Designing a minibinder against a GIY-YIG nuclease family protein

The target is a GIY-YIG nuclease family protein from Pseudomonadota. Its site offers two exposed stretches of strand, flanked by loops and part of a helix. The 93-residue starting binder pairs with them through its third and sixth strands. All structures and binding outcomes here are computed, not measured.

Target sequence: MPDAAAELPGEPGAYVLLIRLDSELTLDMPSFRGKSLMPGLYAYCGSAYGPGGIRARVSRHLRGGKPLRWHVDRLTAAGRVEQVGILVAGRECDLATELLATGGLQALPGFGSSDCRTCAGHLLHLPKVETLPTDIFDLVVSGGREVH

Starting binder: QRVRVSIRVTRRNGIFSVYIDGDLILMGRSDRRIRIIREGNRLYVYVDDEPFLVIDLPDGTFSDDSSFEKTFTAEDIPDGNERALYEYRFYLN

Predicted starting complex, target first:
Amino acid sequence: MPDAAAELPGEPGAYVLLIRLDSELTLDMPSFRGKSLMPGLYAYCGSAYGPGGIRARVSRHLRGGKPLRWHVDRLTAAGRVEQVGILVAGRECDLATELLATGGLQALPGFGSSDCRTCAGHLLHLPKVETLPTDIFDLVVSGGREVH
Amino acid sequence: QRVRVSIRVTRRNGIFSVYIDGDLILMGRSDRRIRIIREGNRLYVYVDDEPFLVIDLPDGTFSDDSSFEKTFTAEDIPDGNERALYEYRFYLN
């Protein structure tokens, strides 16, 4: 989905990366040693209030071959981002709360949210979900594939 | 030698929480079915029959290569309580 980020606003806000893992992912961070994510669909809730806003931050996540700096980099390196949902001027913890309310499961609380005091975590496992719910985002973009 | 694994499932305000050896690994709505399968020194966690997490236990946590399965549902976690606790311990023979 390299072109999907070009459709995103450069404004600040929050986003969700919908990430598919096809195989087990062993986590190498000290806080999660001995734990591996099983294959499935995961939502990572992130913040984009720095330079270039949502477009710049999401573009970094979609770029291949990048150094592993953040918790989520392990998932984007091992899996595929299938969709991105964004909320201009939004907060990542609010998106995590909405996904929890719609049936998501907060996975490994503390993942990607070490600074957050108001929610348990920014990574959700989405069992039995194929796509992001559209009613909580300003825009949802996907890496469309041609069906032949 | 006795070796144990603590599995705790709590329910509070409609949210269940799953702990394995004191580590909070999962939170979600309380109507979920949690299945934990042991194979060797690994625990496999499923939620509503969907794969979620594998936990590697230290070598020698179990002295055999057998497997077991534990399932938790909303009926196993007291309804209406702000806090519910189930604890299962597994021992080496």

Every substitution is in the binder, and each trial is compared with the reference, the best design so far.

1. Pro51Leu replaces a sixth-strand proline that rests against target Met38. The variant is expected to be a much weaker binder and is dropped. It has no reliable bound arrangement, so the cause is uncertain, but proline's constrained backbone may help shape this strand for pairing.

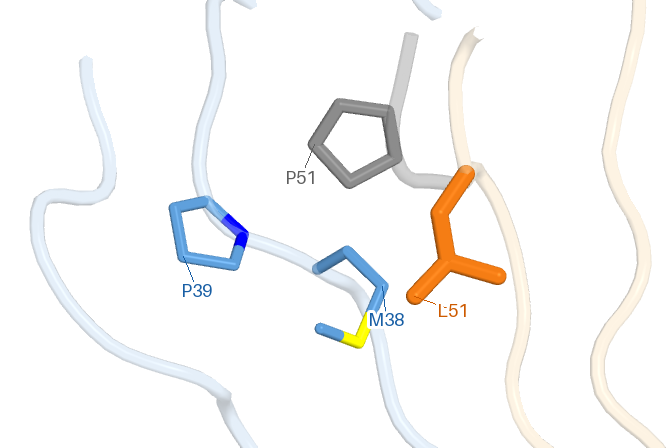
Pro51Leu beside target Met38 and Pro39, with the old side chain gray, the new one orange and target residues blue. Each close-up shows one of several predicted models, with close polar atoms joined by dashes; the description keeps to bonds found in a majority of the models.

2. Phe16Met + Val47Leu + Glu50Lys + Leu53Val alters several contacts. Phe16 and Val47 touch target Leu105, Glu50 meets target Pro127 and Lys128, and Leu53 lies against target Leu108. A weaker binder is expected, and the reference stands. Leu47 adds target His125, but Met16 and Val53 only graze the surface, and Lys50 keeps target Pro127 while losing Lys128. Looser packing or charge repulsion could be responsible.

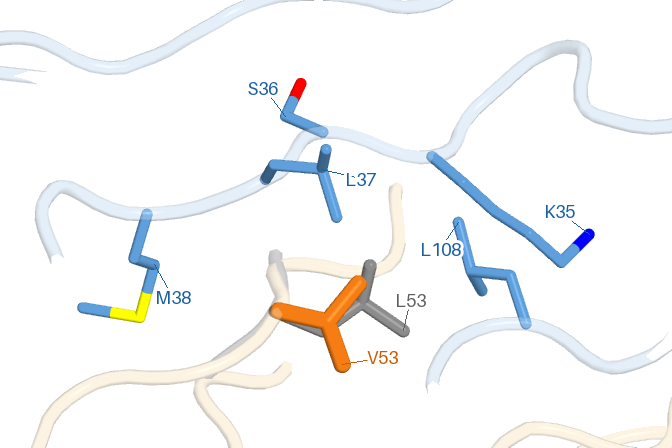
Leu53Val with target Lys35, Ser36, Leu37, Met38 and Leu108.

3. Leu53Gln puts an amide in place of the leucine against target Leu108. This is expected to be a far weaker binder than the reference. Gln53 merely brushes the target, and binder Ile25 loses its backbone hydrogen bond to target Leu108. A polar group probably suits this hydrophobic spot poorly, unsettling the third strand as well.

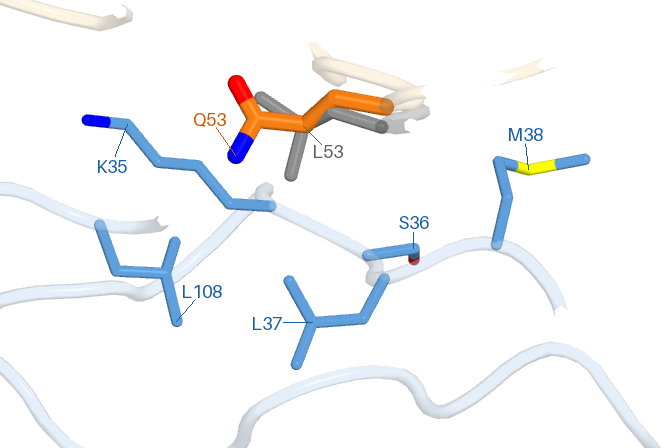
Leu53Gln near target Leu108 and the stretch from Lys35 to Met38.

4. Phe16Leu removes a second-strand ring that contacts target Leu105. Predicted binding is about the same, so the reference stays. Leu16 makes no lasting contact with the target, suggesting that the ring contributes little.

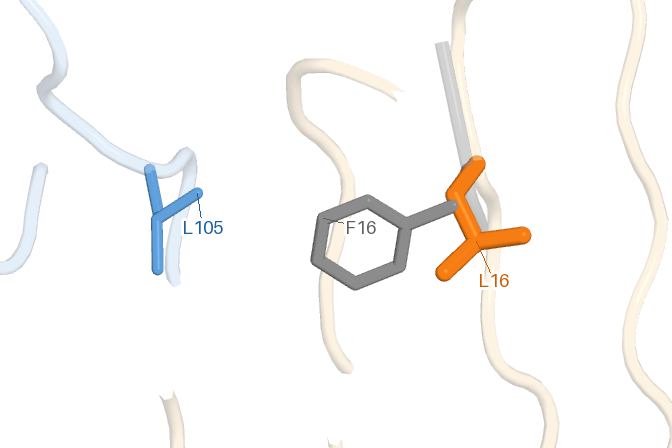
Phe16Leu and target Leu105.

5. Ile25Phe enlarges a third-strand residue whose backbone hydrogen-bonds to that of target Leu108. The result is expected to be a much weaker binder, and isoleucine stays. No dependable complex emerges to inspect, though the ring may be too bulky to let the strands meet.

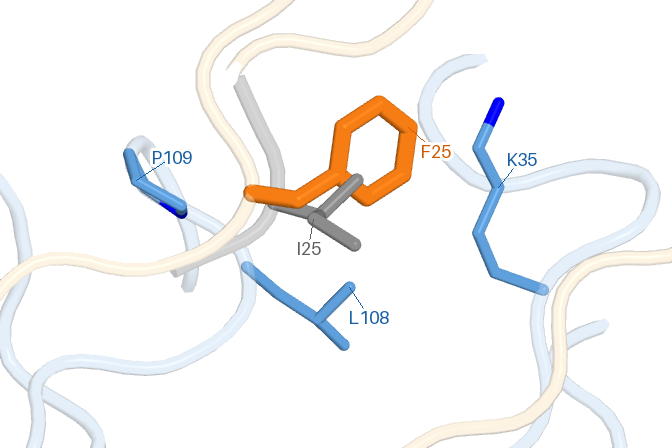
Ile25Phe among target Lys35, Leu108 and Pro109.

6. Val54Ala trims a sixth-strand residue that pairs with the backbone of target Ser36 and touches target Met38. This design is expected to be a stronger binder and becomes the reference. Ala54 keeps the pairing but gives up the methionine contact, while binder Arg42 gains a hydrogen bond to target Ser36 and binder Arg29 reaches target Leu100. The smaller side chain may make room for Arg42.

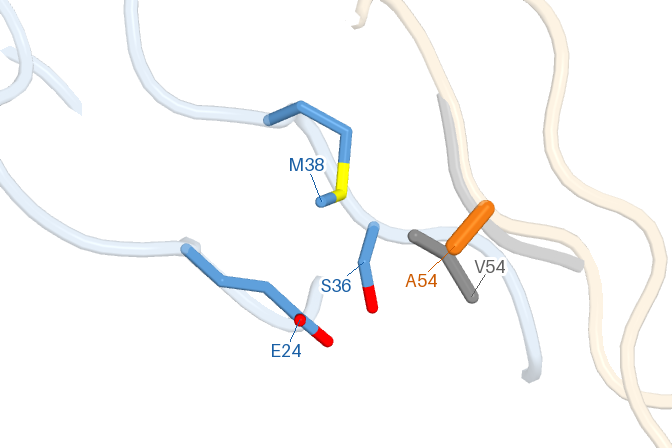
Val54Ala with target Glu24, Ser36 and Met38.

7. Ser17Glu + Gly28Val + Arg32Asp + Glu50Asn spans three strands and a loop. Ser17 has no steady partner, and Gly28 skims target Leu100, Gly104 and Leu105. Arg32 hydrogen-bonds to target Gly103 and touches Leu105 and Pro127, while Glu50 contacts target Pro127 and salt-bridges to Lys128. The expectation is a weaker binder, so none is kept. Val28 now meets target Leu105 and Asp32 bridges to target Lys128, but the hydrogen bonds from binder positions 32 and 50 disappear, perhaps outweighing those gains.

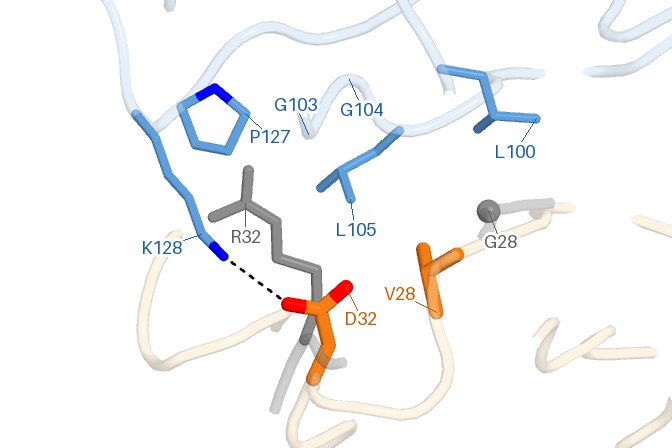
Arg32Asp and Gly28Val near target Leu100, Gly103, Leu105 and Lys128.

8. Leu24Lys + Leu26Asp + Asp48Asn + Phe52Arg involves both pairing strands. Leu24 rests on target Pro109, Leu26 grazes target Gln106 and Pro109, and Asp48 hydrogen-bonds to target Lys128. Phe52 makes backbone hydrogen bonds to target Met38 and Tyr42 and sits against target Tyr42, Ala107 and His125. A far weaker binder is expected, and the set is discarded. The binder cannot be placed with confidence, plausibly because three hydrophobic side chains become charged, although no single substitution can be blamed.

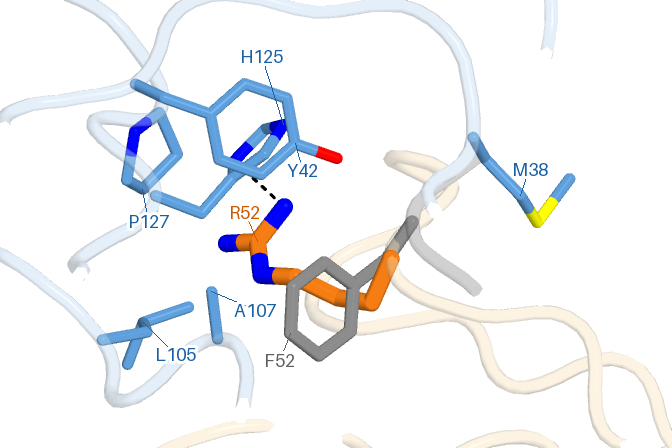
Phe52Arg amid target Met38, Tyr42, Ala107 and His125.

9. Phe52Leu exchanges the ring against target Tyr42, Ala107 and His125 for an aliphatic side chain. The variant is expected to be neither stronger nor weaker, leaving the reference in place. Leu52 still pairs with target Met38 and touches target Tyr42 and His125, so aromaticity appears unnecessary here.

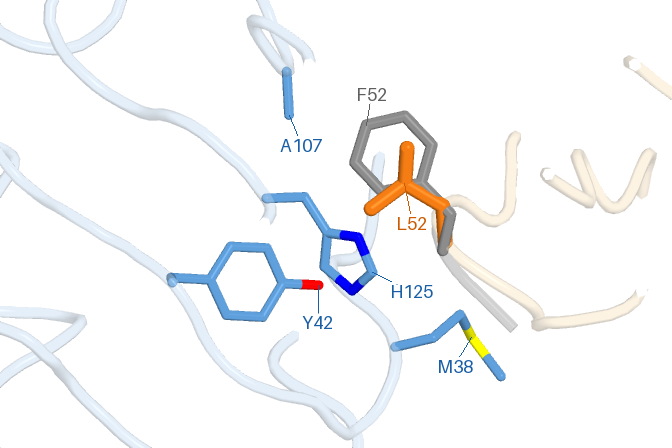
Phe52Leu with target Met38, Tyr42, Ala107 and His125.

10. Arg32Asp + Glu50Asn + Ala54Val + Tyr91Phe changes the hydrogen-bond partners of target Gly103, Lys128 and Ser36, respectively, plus a tyrosine with no regular target contact. This is expected to be a much weaker binder and goes no further. There is no trustworthy bound structure to explain why, but the set reverses the favorable Val54Ala and repeats two substitutions from trial 7.

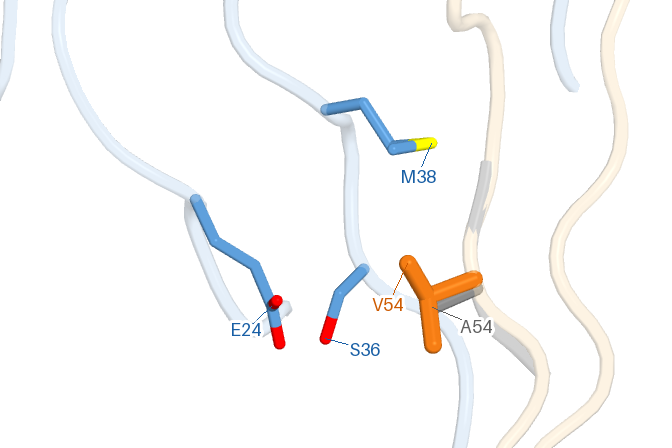
Ala54Val beside target Glu24, Ser36 and Met38.

11. Phe52Thr places a small polar residue where the ring meets target Tyr42, Ala107 and His125. A stronger binder is expected, and Thr52 joins Ala54 in the reference. Threonine retains the pairing with target Met38 and the contact with His125. Elsewhere, binder Leu26 reaches target Ala107, Ile55 meets target Lys35, and Arg29 hydrogen-bonds to target Ala101, though some other packing is lost. Shedding more bulk than leucine does may let the binder settle differently.

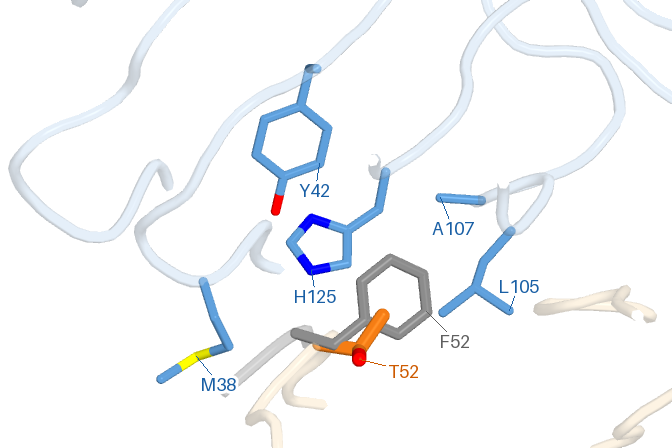
Phe52Thr near target Met38, Tyr42, Leu105, Ala107 and His125.

12. Ile55Val shortens the sixth-strand side chain lying along target Lys35. Expected binding is essentially unchanged, as is the reference. Valine makes the same contact, so the extra carbon seems dispensable.

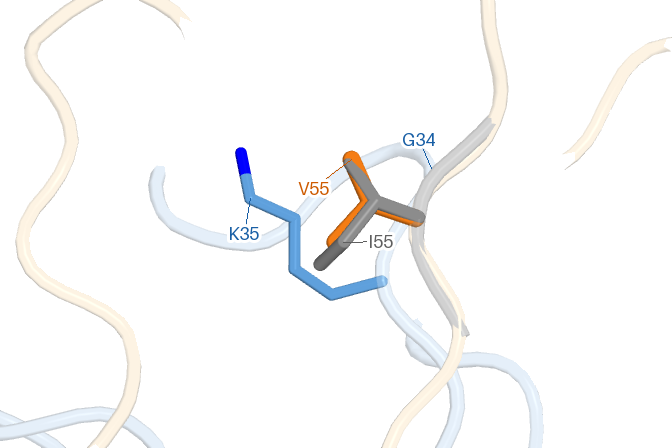
Ile55Val next to target Gly34 and Lys35.

13. Met27Arg + Arg32Gly + Thr52Tyr + Ala54Val reaches across the site. Met27 pairs with target Gln106 and touches Pro109 and Ala120, Arg32 hydrogen-bonds to target Gly103, and Thr52 and Ala54 pair with target Met38 and Ser36. The combination is expected to be a far weaker binder and is set aside. The backbone pairings survive, and Tyr52 and Val54 even add contacts, but Gly32 disengages and binder Arg29 and Arg42 lose their hydrogen bonds to target Ala101 and Ser36. Renewed bulk at positions 52 and 54 is a likely contributor.

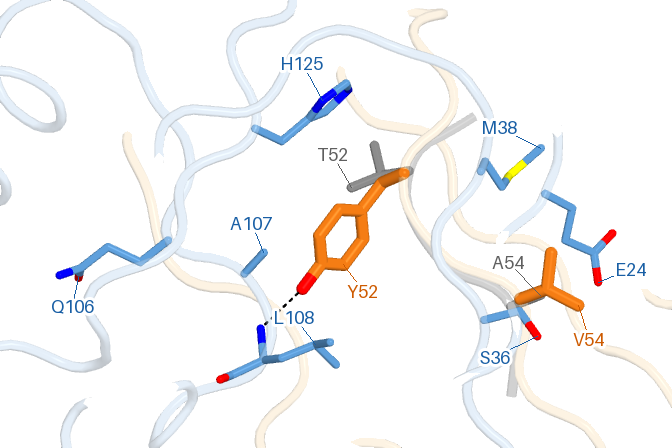
Thr52Tyr and Ala54Val with target Ser36, Met38, Ala107, Leu108 and His125.

14. Leu24Asn makes the third-strand residue on target Pro109 polar. An equally strong binder is expected, more or less, and the reference holds. Asparagine still rests on the proline, which apparently needs no hydrophobic partner at this position.

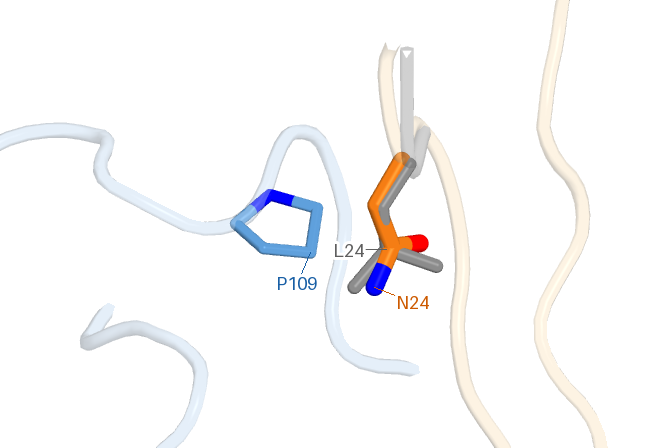
Leu24Asn and target Pro109.

15. Leu24Asn + Gly28Ala + Thr52Ser + Ile55Val modifies both pairing strands. Leu24 touches target Pro109, Gly28 skims the surface around target Leu105, Thr52 contacts target Met38 and His125, and Ile55 meets target Lys35. This is expected to be a stronger binder, and all four enter the reference. Ser52 hydrogen-bonds to target His125 and regains the backbone bond to target Tyr42, while contacts at the other three positions change little. Since Leu24Asn and Ile55Val are each neutral alone, serine is a plausible cause, but Ala28 or a joint effect cannot be excluded.

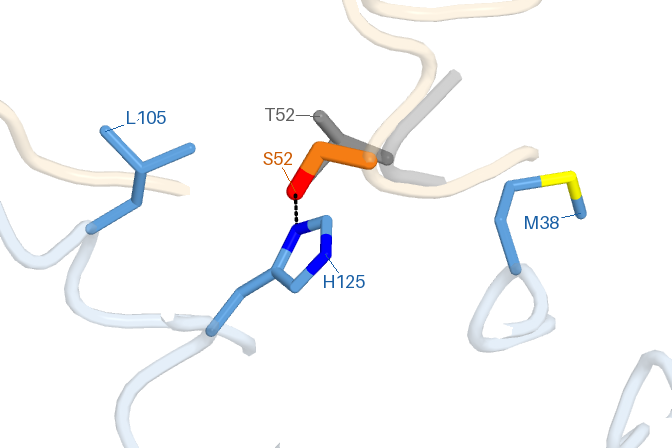
Thr52Ser beside target Met38, Leu105 and His125.

16. Met27Arg puts a charge on the residue that pairs with target Gln106 and lies against Pro109 and Ala120. Predicted binding hardly moves, and methionine stays. Arginine preserves these contacts, probably through its long aliphatic stem, and adds a hydrogen bond to target Gln106 without evident benefit.

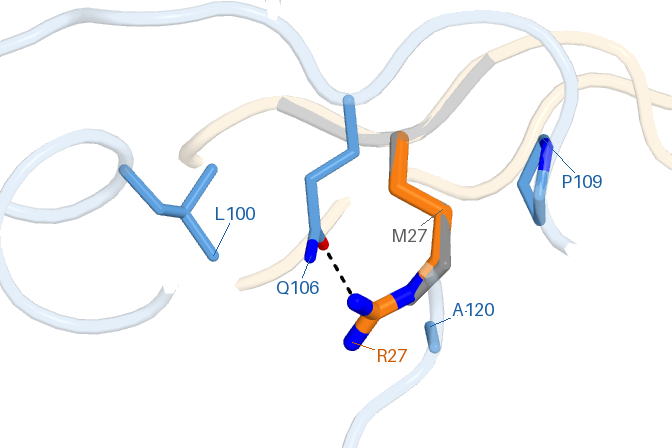
Met27Arg among target Leu100, Gln106, Pro109 and Ala120.

17. Ile25Val shortens the residue paired with target Leu108. The variant is expected to bind about as well as the reference, which is retained. The backbone hydrogen bond persists, suggesting that a compact, beta-branched residue fits where phenylalanine does not.

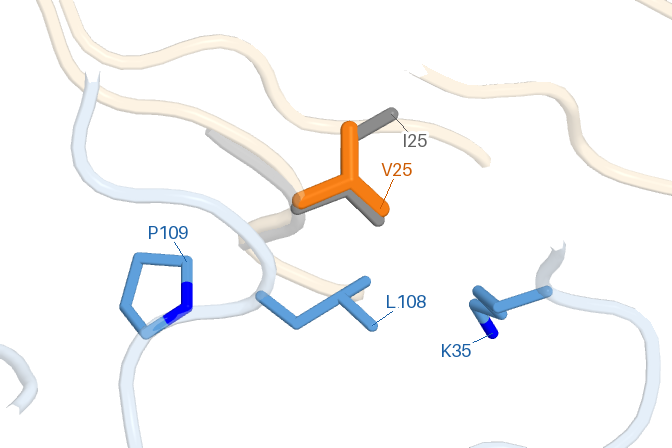
Ile25Val with target Lys35, Leu108 and Pro109.

18. Leu53Phe enlarges a side chain that now sits against target Ala107. A weaker binder is expected, so leucine remains. The ring touches target Lys35, Ser36, Leu37 and Leu108 instead, and binder Val55 loses target Lys35. Despite its broader reach, phenylalanine may crowd the space between the paired strands.

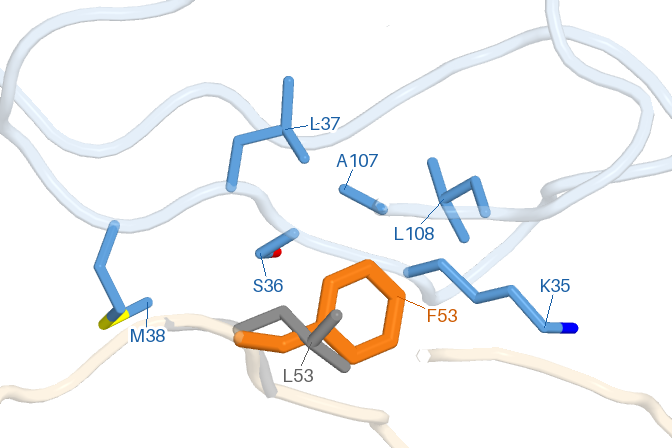
Leu53Phe near target Lys35, Ser36, Leu37, Ala107 and Leu108.

The best design is that of trial 15, carrying Leu24Asn + Gly28Ala + Phe52Ser + Val54Ala + Ile55Val. It is expected to be a much stronger binder than the starting design.

Final binder: QRVRVSIRVTRRNGIFSVYIDGDNILMARSDRRIRIIREGNRLYVYVDDEPSLAVDLPDGTFSDDSSFEKTFTAEDIPDGNERALYEYRFYLN

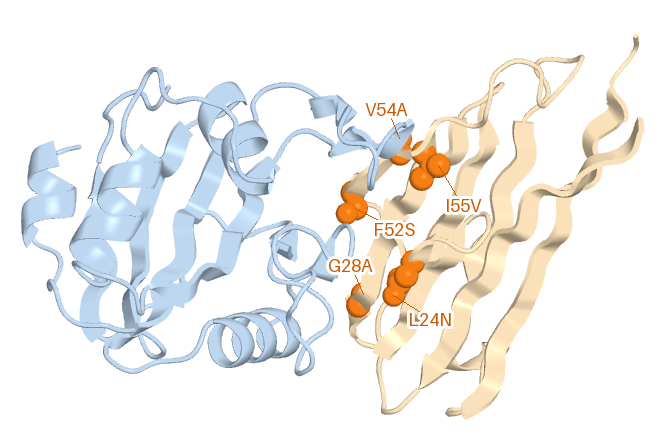
The final complex, with the target pale blue, the binder pale orange and side chains that differ from the start as orange spheres.

The predictions favor a binder built around backbone pairing: positions 25 and 27 with target Leu108 and Gln106, and positions 52, 54 and 56 with target Met38, Ser36 and Gly34. Salt bridges from binder Asp23 to target Lys35 and binder Arg42 to target Glu24 accompany this pairing, though neither is tested directly.

Along the binder's sixth strand, the preferred pattern is proline at 51, a small hydroxyl-bearing residue at 52, leucine at 53 and alanine at 54. Position 25 suits isoleucine or valine, while 16, 24, 27 and 55 tolerate the single substitutions tried. The predictions argue against phenylalanine at 25 or 53, a polar residue at 53 and added bulk at 52 or 54. Replacing Arg32 or Glu50 also looks risky, though that evidence comes only from combined substitutions. On this target, side chains that let the strands sit together appear to matter more than larger ones that add contacts.